# A nanobody against a Spirochaetota PIN domain protein

The target is a PIN domain protein from Spirochaetota.

Target sequence: MSFEIESKLLIQEQIKKGYFNLVWSFILDFENEENPYEDIKESVKNWKKISKEFVQPEDVIRIKANELRKKYGFGAKDSLHISCALYSQCDYLLTTDKKMIKKGLSLNHIKILNPIQFVAQMEEENDQ

Starting nanobody, numbered sequentially along the chain: QVQLQESGGGLVQAGGSLRLSCAASGNIDDIYNTGWYRQAPGKERELVASIFFGGRTNYADSVKGRFTISRDNAKNTVYLQMNSLKPEDTAVYYCAASLTYYGRNRRMNEDDVDYWGQGTQVTVSS

Modelled complex:
């Protein structure tokens, strides 16, 4: 079993136990509906099923996304993802998009990580 | 760059109600939290209520159930509805805005307030 697969299972288990709150959003649904690979599409839906909150479209989300685009140079979809996460007061945004993660290093308020980075960060915080 | 204009203060008898307004103008798109602080004579300024741009609210224990913070995004205005007022609610009330993002486990911190209103007096008589 690859390290990434184990990290995802660990994160899902911790969400189910209530250690983390997963927030889902309309932009995640939009992107998943466009996914041509049914097995990936179903895997993504499993993450939605364990979420506790769902972010609907709101004008303040769009306005914040435009500000993120202008200030940090994120693309339109990435800015919507970040804006939804900020709207919900998330501490983390988890993604496998390497470009989004790299650009996210310039943000001071939310951490954009992949699942492996997230697990590693949680282990460092516990080892204090 | 951001101006905050309070209104709605005044004199009211105990048990009464007031609604404070805070209208924001300028470069307001960077604001994450708007809230109300109050300072009674001889006391430190304290957070009364805050509202995050996503709508999540926080209240001081002393006002829970009596005060309600709300926001009208079309008017860029935050309101504090104060019901069942007590003499100990007498203070100058300040609108405050912060550009600092807080996760869910943290409240608006006075040290991170970037813009203050001029304050409005609320006096509750017995």
């Amino acid at each position: 079993m690859s390290f990434e697969i184990e990290s995802k299972l660990l994160i899902q288990e911790q969400i189910k136990k209530g250690y983390f709150n997963l927030v889902w959003s309309f932009i995640l649904d939009f992107e998943n509906e466009e996914n041509p690979y049914e097995d990936i599409k179903e895997s993504v839906k499993n993450w939605k099923k364990i979420s506790k909150e769902f972010v609907q479209p709101e004008d303040v989300i769009r306005i914040k996304a435009n500000e993120l685009r202008k200030k940090y140079g994120f693309g339109a979809k990435d800015s919507l993802h970040i804006s939804c996460a900020l709207y919900s007061q998330c501490d983390y945004l988890l993604t496998t998009d390497k470009k989004m993660i790299k650009k996210g290093l310039s943000l001071n308020h939310i951490k954009i990580l992949n699942p492996i980075q997230f697990v590693a960060q949680m282990e460092e915080e516990n080892d204090q | 760059q951001v101006q905050l204009q309070e209104s709605g203060g005044g004199l009211v008898q105990a048990g009464g109600s007031l609604r404070l307004s805070c209208a924001a103008s300028g470069n307001i798109d960077d604001i994450y939290n708007t809230g109300w602080y109050r300072q009674a004579p001889g006391k430190e300024r304290e957070l009364v209520a805050s509202i995050f741009f996503g709508g999540r609210t926080n209240y001081a224990d002393s006002v829970k159930g009596r005060f309600t913070i709300s926001r009208d995004n079309a008017k860029n205005t935050v309101y504090l509805q104060m019901n069942s007022l007590k003499p100990e609610d007498t203070a100058v009330y300040y609108c405050a805005a912060s550009l600092t993002y807080y996760g869910r486990n943290r409240r608006m911190n006075e040290d991170d307030v970037d813009y203050w209103g001029q304050g409005t007096q609320v006096t509750v008589s017995s």

All structures here are predictions, and every effect on binding is computed from them rather than measured.

## CDR1 and CDR2 beside the target's helices

The first mutant, D30H/G54Y, is predicted to destabilize the complex severely. In the starting nanobody, D30 of CDR1 lies near the like-charged target E67, and G54 of CDR2 just grazes target Y87. The mutant cannot be placed reliably on the target. Removing a repulsion sounds harmless, while a tyrosine needs far more room than a glycine, but the two effects cannot be separated.

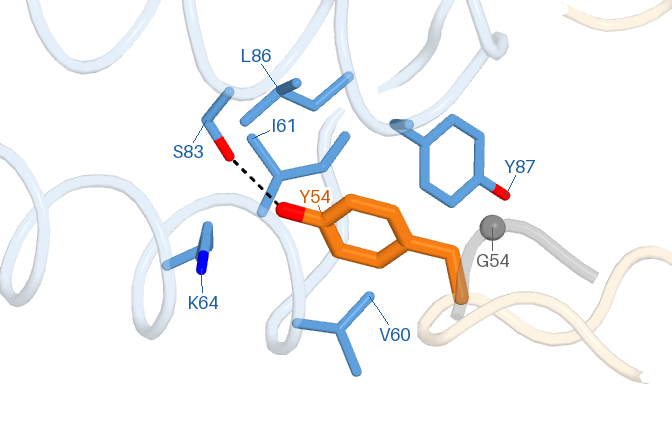
G54Y with target V60, K64, L86 and Y87 among the residues drawn, the old side chain in gray, the new one in orange and the target in blue. Throughout, dashed lines are the polar contacts of just the one model drawn; the description keeps to bonds found in a majority of the models.

With G54S alone, computed binding is essentially unchanged. The serine rests against target Y87 and the binder's D30 finds a salt bridge to target K71, while framework N73 loses touch with target V60. A small side chain evidently fits, to no net benefit, so the starting design remains the parent sequence.

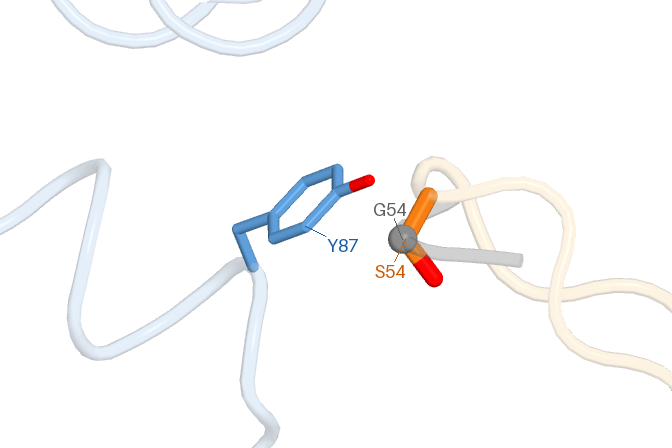
G54S beside target Y87.

## CDR3 and the Q89–D91 loop

M108Y, in CDR3, makes computed binding go up, and it enters the parent sequence. Neither methionine nor tyrosine holds a steady contact with the target, so the effect is probably indirect, perhaps through the shape of CDR3. The binder's R104 gains backbone hydrogen bonds with target Q89 and D91, and its Y32 gains a hydrogen bond to target K64. Some contacts lapse too, including the hydrogen bond from binder R56 to target Q89.

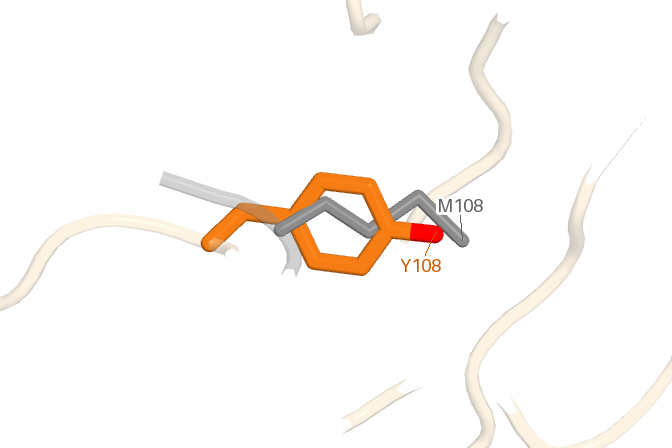
M108Y, with no target residue near enough to draw.

G103F sends computed binding sharply down. This CDR3 glycine skims target Q89, C90 and D91, and with phenylalanine there the complex has no dependable predicted arrangement. The binder's backbone probably runs too close to the target loop to admit a ring, or needs a conformation that glycine adopts more easily.

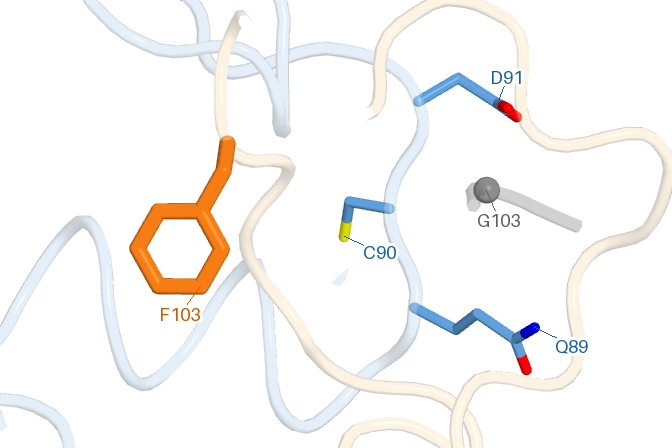
G103F laid onto the earlier pose, with target Q89, C90 and D91.

## Around target L86, Y87 and the adjoining loop

F52L is predicted to destabilize the complex greatly. The CDR2 phenylalanine lies against target L86, Y87 and Q89, where a helix gives way to the loop, and the leucine mutant finds no convincing placement. Leucine is still hydrophobic, which suggests that the size and flat face of the ring matter.

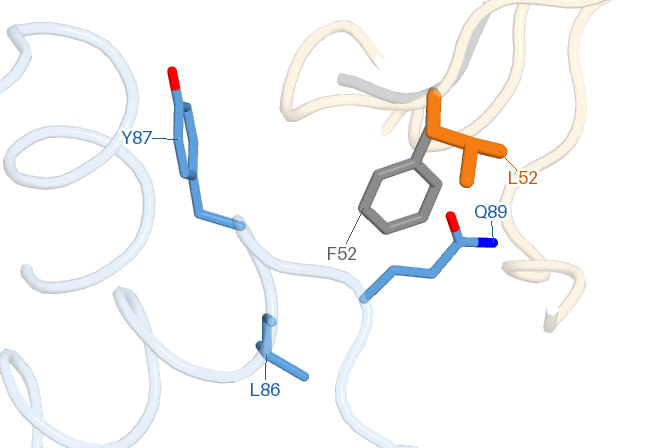
F52L laid onto the earlier pose, with target L86, Y87 and Q89.

Computed binding also falls steeply for Y101T/G103S, both in CDR3. The binder's Y101 nestles against target L86, Q89 and H109 and hydrogen-bonds to the backbone of C90, a reach that threonine lacks. Serine meanwhile adds a side chain where G103 skirts the loop. The mutant's position on the target is uncertain, and either substitution could be responsible.

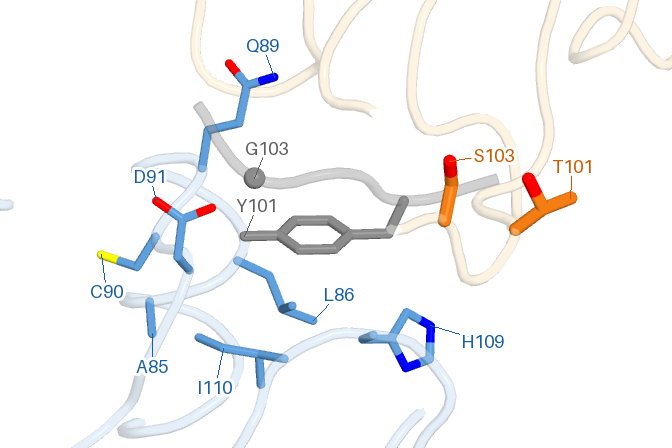
Y101T/G103S laid onto the earlier pose, near target L86, Q89, C90, D91 and H109.

F52W/T100Q is predicted to stabilize the complex, and both substitutions join M108Y in the parent sequence. Tryptophan keeps the contact that F52 made with target Q89 and now hydrogen-bonds to the backbone of target L86 and Y87. Its indole offers a broad ring plus an NH donor, well suited to the free carbonyls at the end of a helix. CDR3 position 100 has no lasting target contact as either residue, and binder Y32 loses its hydrogen bond to target K64. W52 is the more obvious explanation, though the gain belongs to the pair.

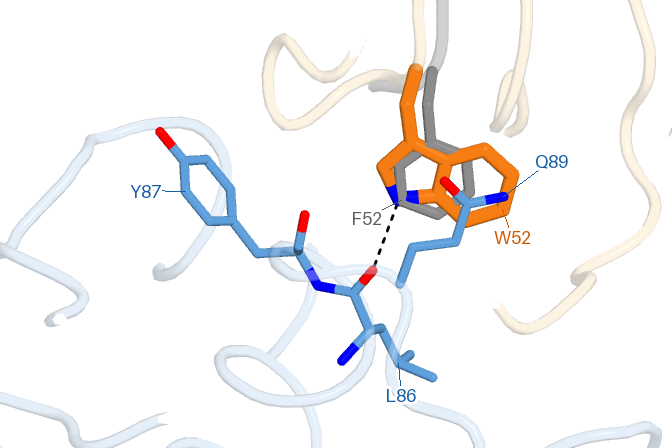
F52W with target L86, Y87 and Q89.

For D30N/R104K, computed binding goes down a long way. The binder's N30 lies against target E67 without the aspartate's repulsion, but the change in CDR3 is more striking. R104 forms a salt bridge with target E53, leans on Q89 and hydrogen-bonds with the backbone of S88, while its own backbone bonds to Q89 and D91. Lysine keeps none of this, and neighboring Y101 and Y102 lose contacts too. I suspect that charge cannot replace arginine's reach and branched hydrogen bonding, although this mutant does not isolate R104K.

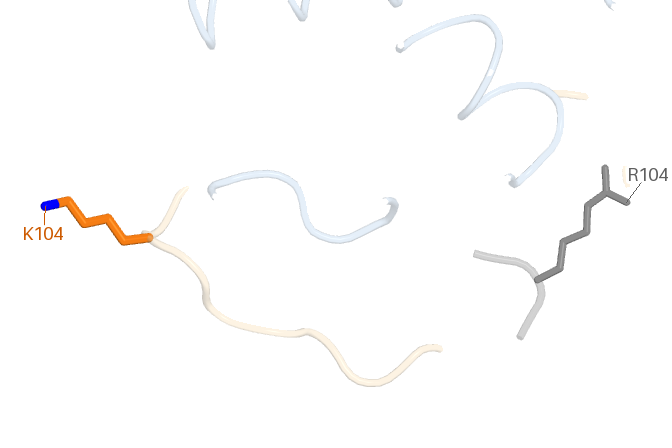
R104K, with the old binder laid onto the new pose and no target residue near enough to draw.

W52N strongly destabilizes the predicted complex, leaving no trustworthy binding geometry. Asparagine can donate hydrogen bonds, but it is probably too short to reach the target's L86 and Y87 backbone while covering Q89 as tryptophan does.

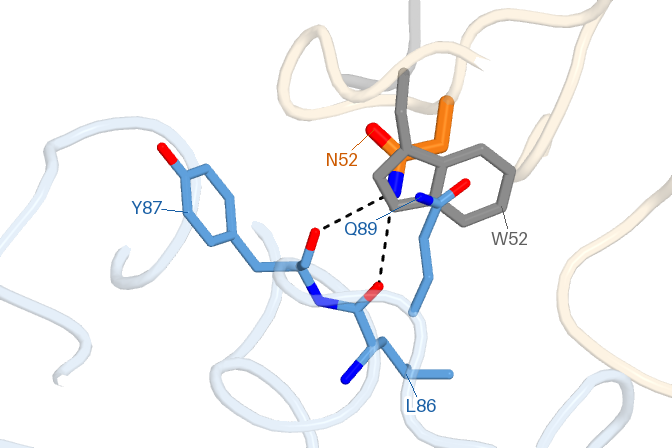
W52N with target L86, Y87 and Q89.

N105K brings a large drop in computed binding. In the parent sequence, this CDR3 asparagine sits against target D91 and hydrogen-bonds to it through both side chain and backbone. A lysine might seem a natural partner for aspartate, yet it makes no steady target contact. The nanobody shifts, and its Y101 loses target L86, C90 and H109. The site appears to favor a short, well-placed polar group over a long, flexible cation.

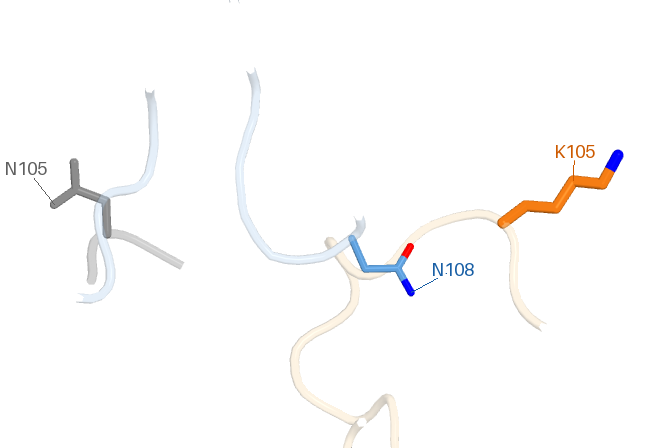
N105K, with the old binder laid onto the new pose, near target N108.

With W52H, computed binding goes far down. Histidine still touches target Y87 and Q89, but the hydrogen bonds to the L86 and Y87 backbone disappear, as does the backbone bond from binder N105 to target D91. An aromatic ring with an NH is apparently not enough. Taken with leucine and asparagine, this points to a need for a large ring.

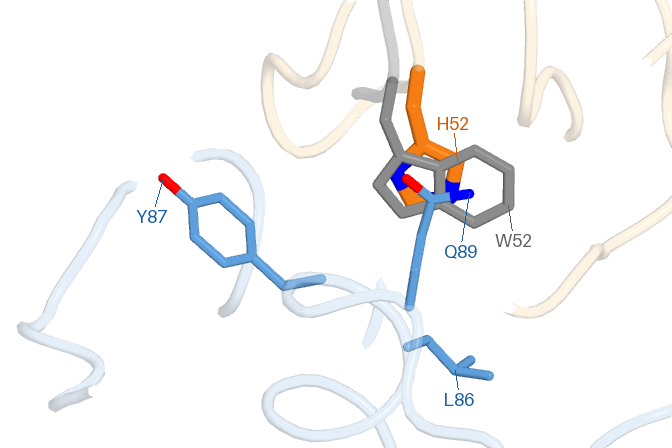
W52H with target L86, Y87 and Q89.

## The face formed by target V60, K64 and Y87

Y32L, in CDR1, is predicted to destabilize the complex heavily. The tyrosine lies against target K64, whereas leucine only brushes it, and a renewed contact between binder F53 and that lysine does not compensate. A long aromatic side chain probably covers the lysine's aliphatic stem better.

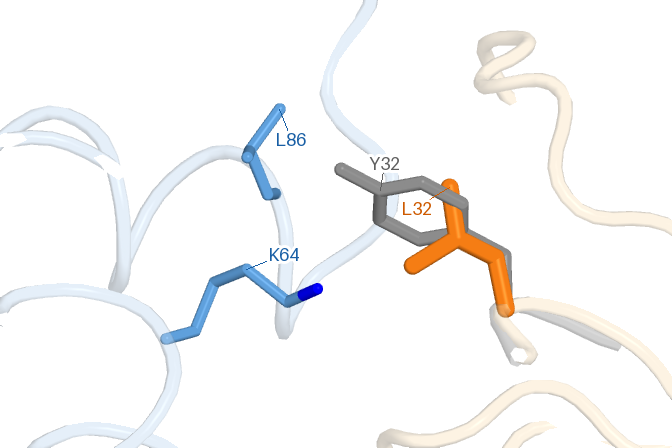
Y32L with target K64 and L86.

Computed binding goes up with F53Y, which is added to the parent sequence. The CDR2 phenylalanine touches target V60, L86 and Y87. Tyrosine gives up V60, keeps L86 and Y87, and adds a hydrogen bond to the Y87 backbone. The hydroxyl seems to find a polar partner at the helix end while the ring continues to cover nonpolar surface.

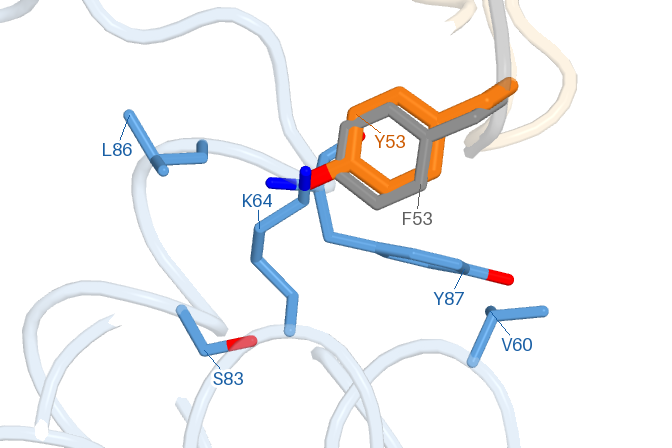
F53Y with target V60, K64, S83, L86 and Y87.

G54T makes computed binding go down sharply. Threonine presses against target Y87, and binder Y53 and R56 pick up contacts, but W52 loses its hydrogen bond to target L86 and Y32 comes away from target K64. Serine was tolerated in an earlier parent sequence, so threonine's extra branch may be enough to disturb the seating of CDR2.

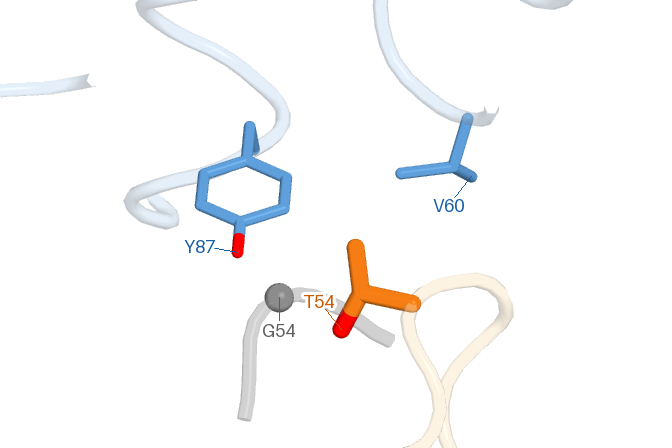
G54T with target V60 and Y87.

## Along CDR3

Y101S is predicted to be strongly destabilizing, and the mutant settles into no credible position. By now the tyrosine spans target L86, Q89, H109 and I110 while bonding to the C90 backbone. Serine retains a hydroxyl but lacks the ring that fills this site and carries the hydroxyl into place. Loss of Y101 could therefore have sufficed to explain the Y101T/G103S result.

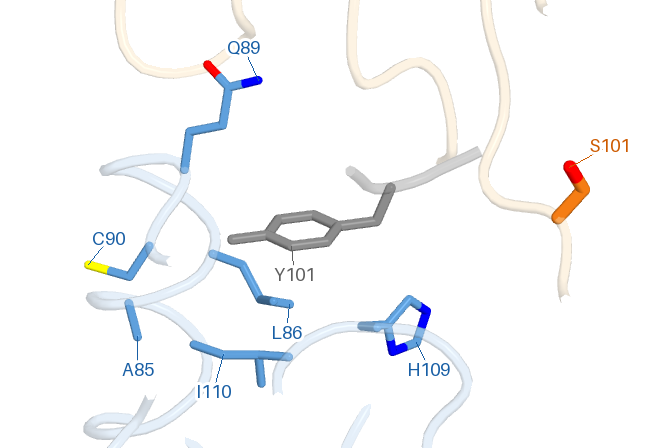
Y101S laid onto the earlier pose, near target L86, Q89, C90, H109 and I110.

V113I leaves computed binding about where it was. Neither residue engages the target steadily, and this conservative substitution is not carried forward.

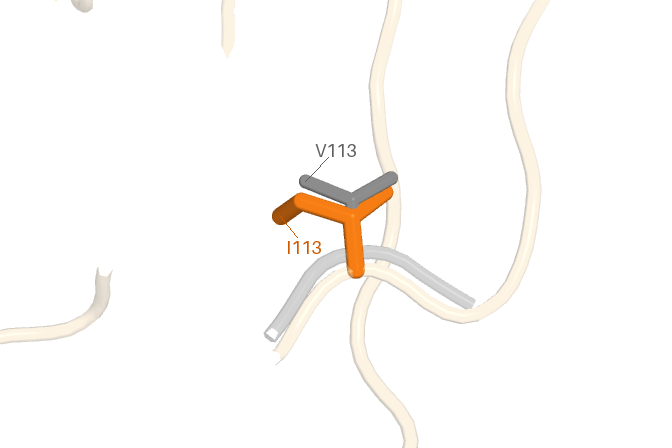
V113I, with no target residue near enough to draw.

R107P neither stabilizes nor destabilizes the predicted complex appreciably, and the parent sequence stays as it is. The position has no persistent target contact before or after, although binder Y53 regains target V60. This part of CDR3 seems to tolerate both the lost charge and a constrained backbone.

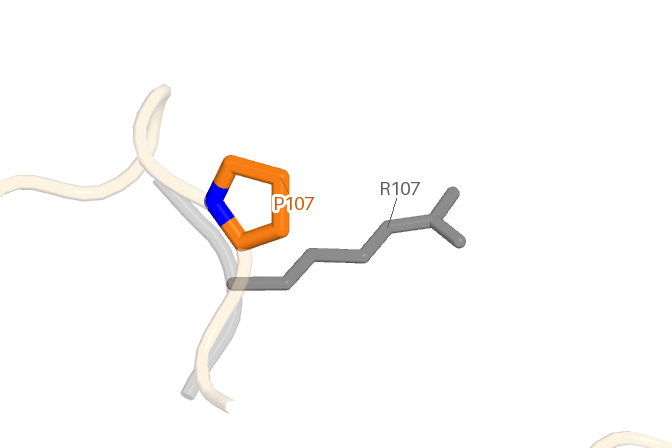
R107P, with no target residue near enough to draw.

## The interface as a whole

The best design of the run carries F52W/F53Y/T100Q/M108Y. Its computed binding is far above that of the starting nanobody, and its interface is predicted with confidence.

Final sequence: QVQLQESGGGLVQAGGSLRLSCAASGNIDDIYNTGWYRQAPGKERELVASIWYGGRTNYADSVKGRFTISRDNAKNTVYLQMNSLKPEDTAVYYCAASLQYYGRNRRYNEDDVDYWGQGTQVTVSS

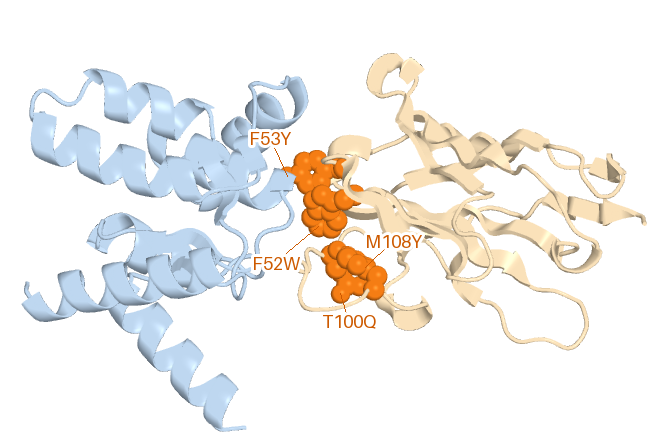
The final complex, with the target in pale blue, the binder in pale orange and the side chains that differ from the start as orange spheres.

The predictions favor a binder that surrounds the target's L86–D91 stretch with large aromatic residues and hydrogen bonds to its backbone. Binder W52 and Y53 serve the helix end at target L86 and Y87, Y101 bridges from there to target H109 and I110, and Y32 covers target K64. Along the loop, the modelled interface is best served by arginine at binder position 104, reaching target E53, and asparagine at 105, facing target D91. Away from the contacts, tyrosine at binder position 108 helps, while 107 and 113 accept the substitutions tried.

The predictions argue against smaller side chains at binder positions 32, 52 and 101, branched or bulky ones at 54, and bulk at 103, with glycine a safe choice at both of the latter. They also discourage putting lysine at 104 or 105 on the strength of charge alone. Binder D30 still sits near target E67, and whether relieving that repulsion would help remains open, since it was never changed on its own.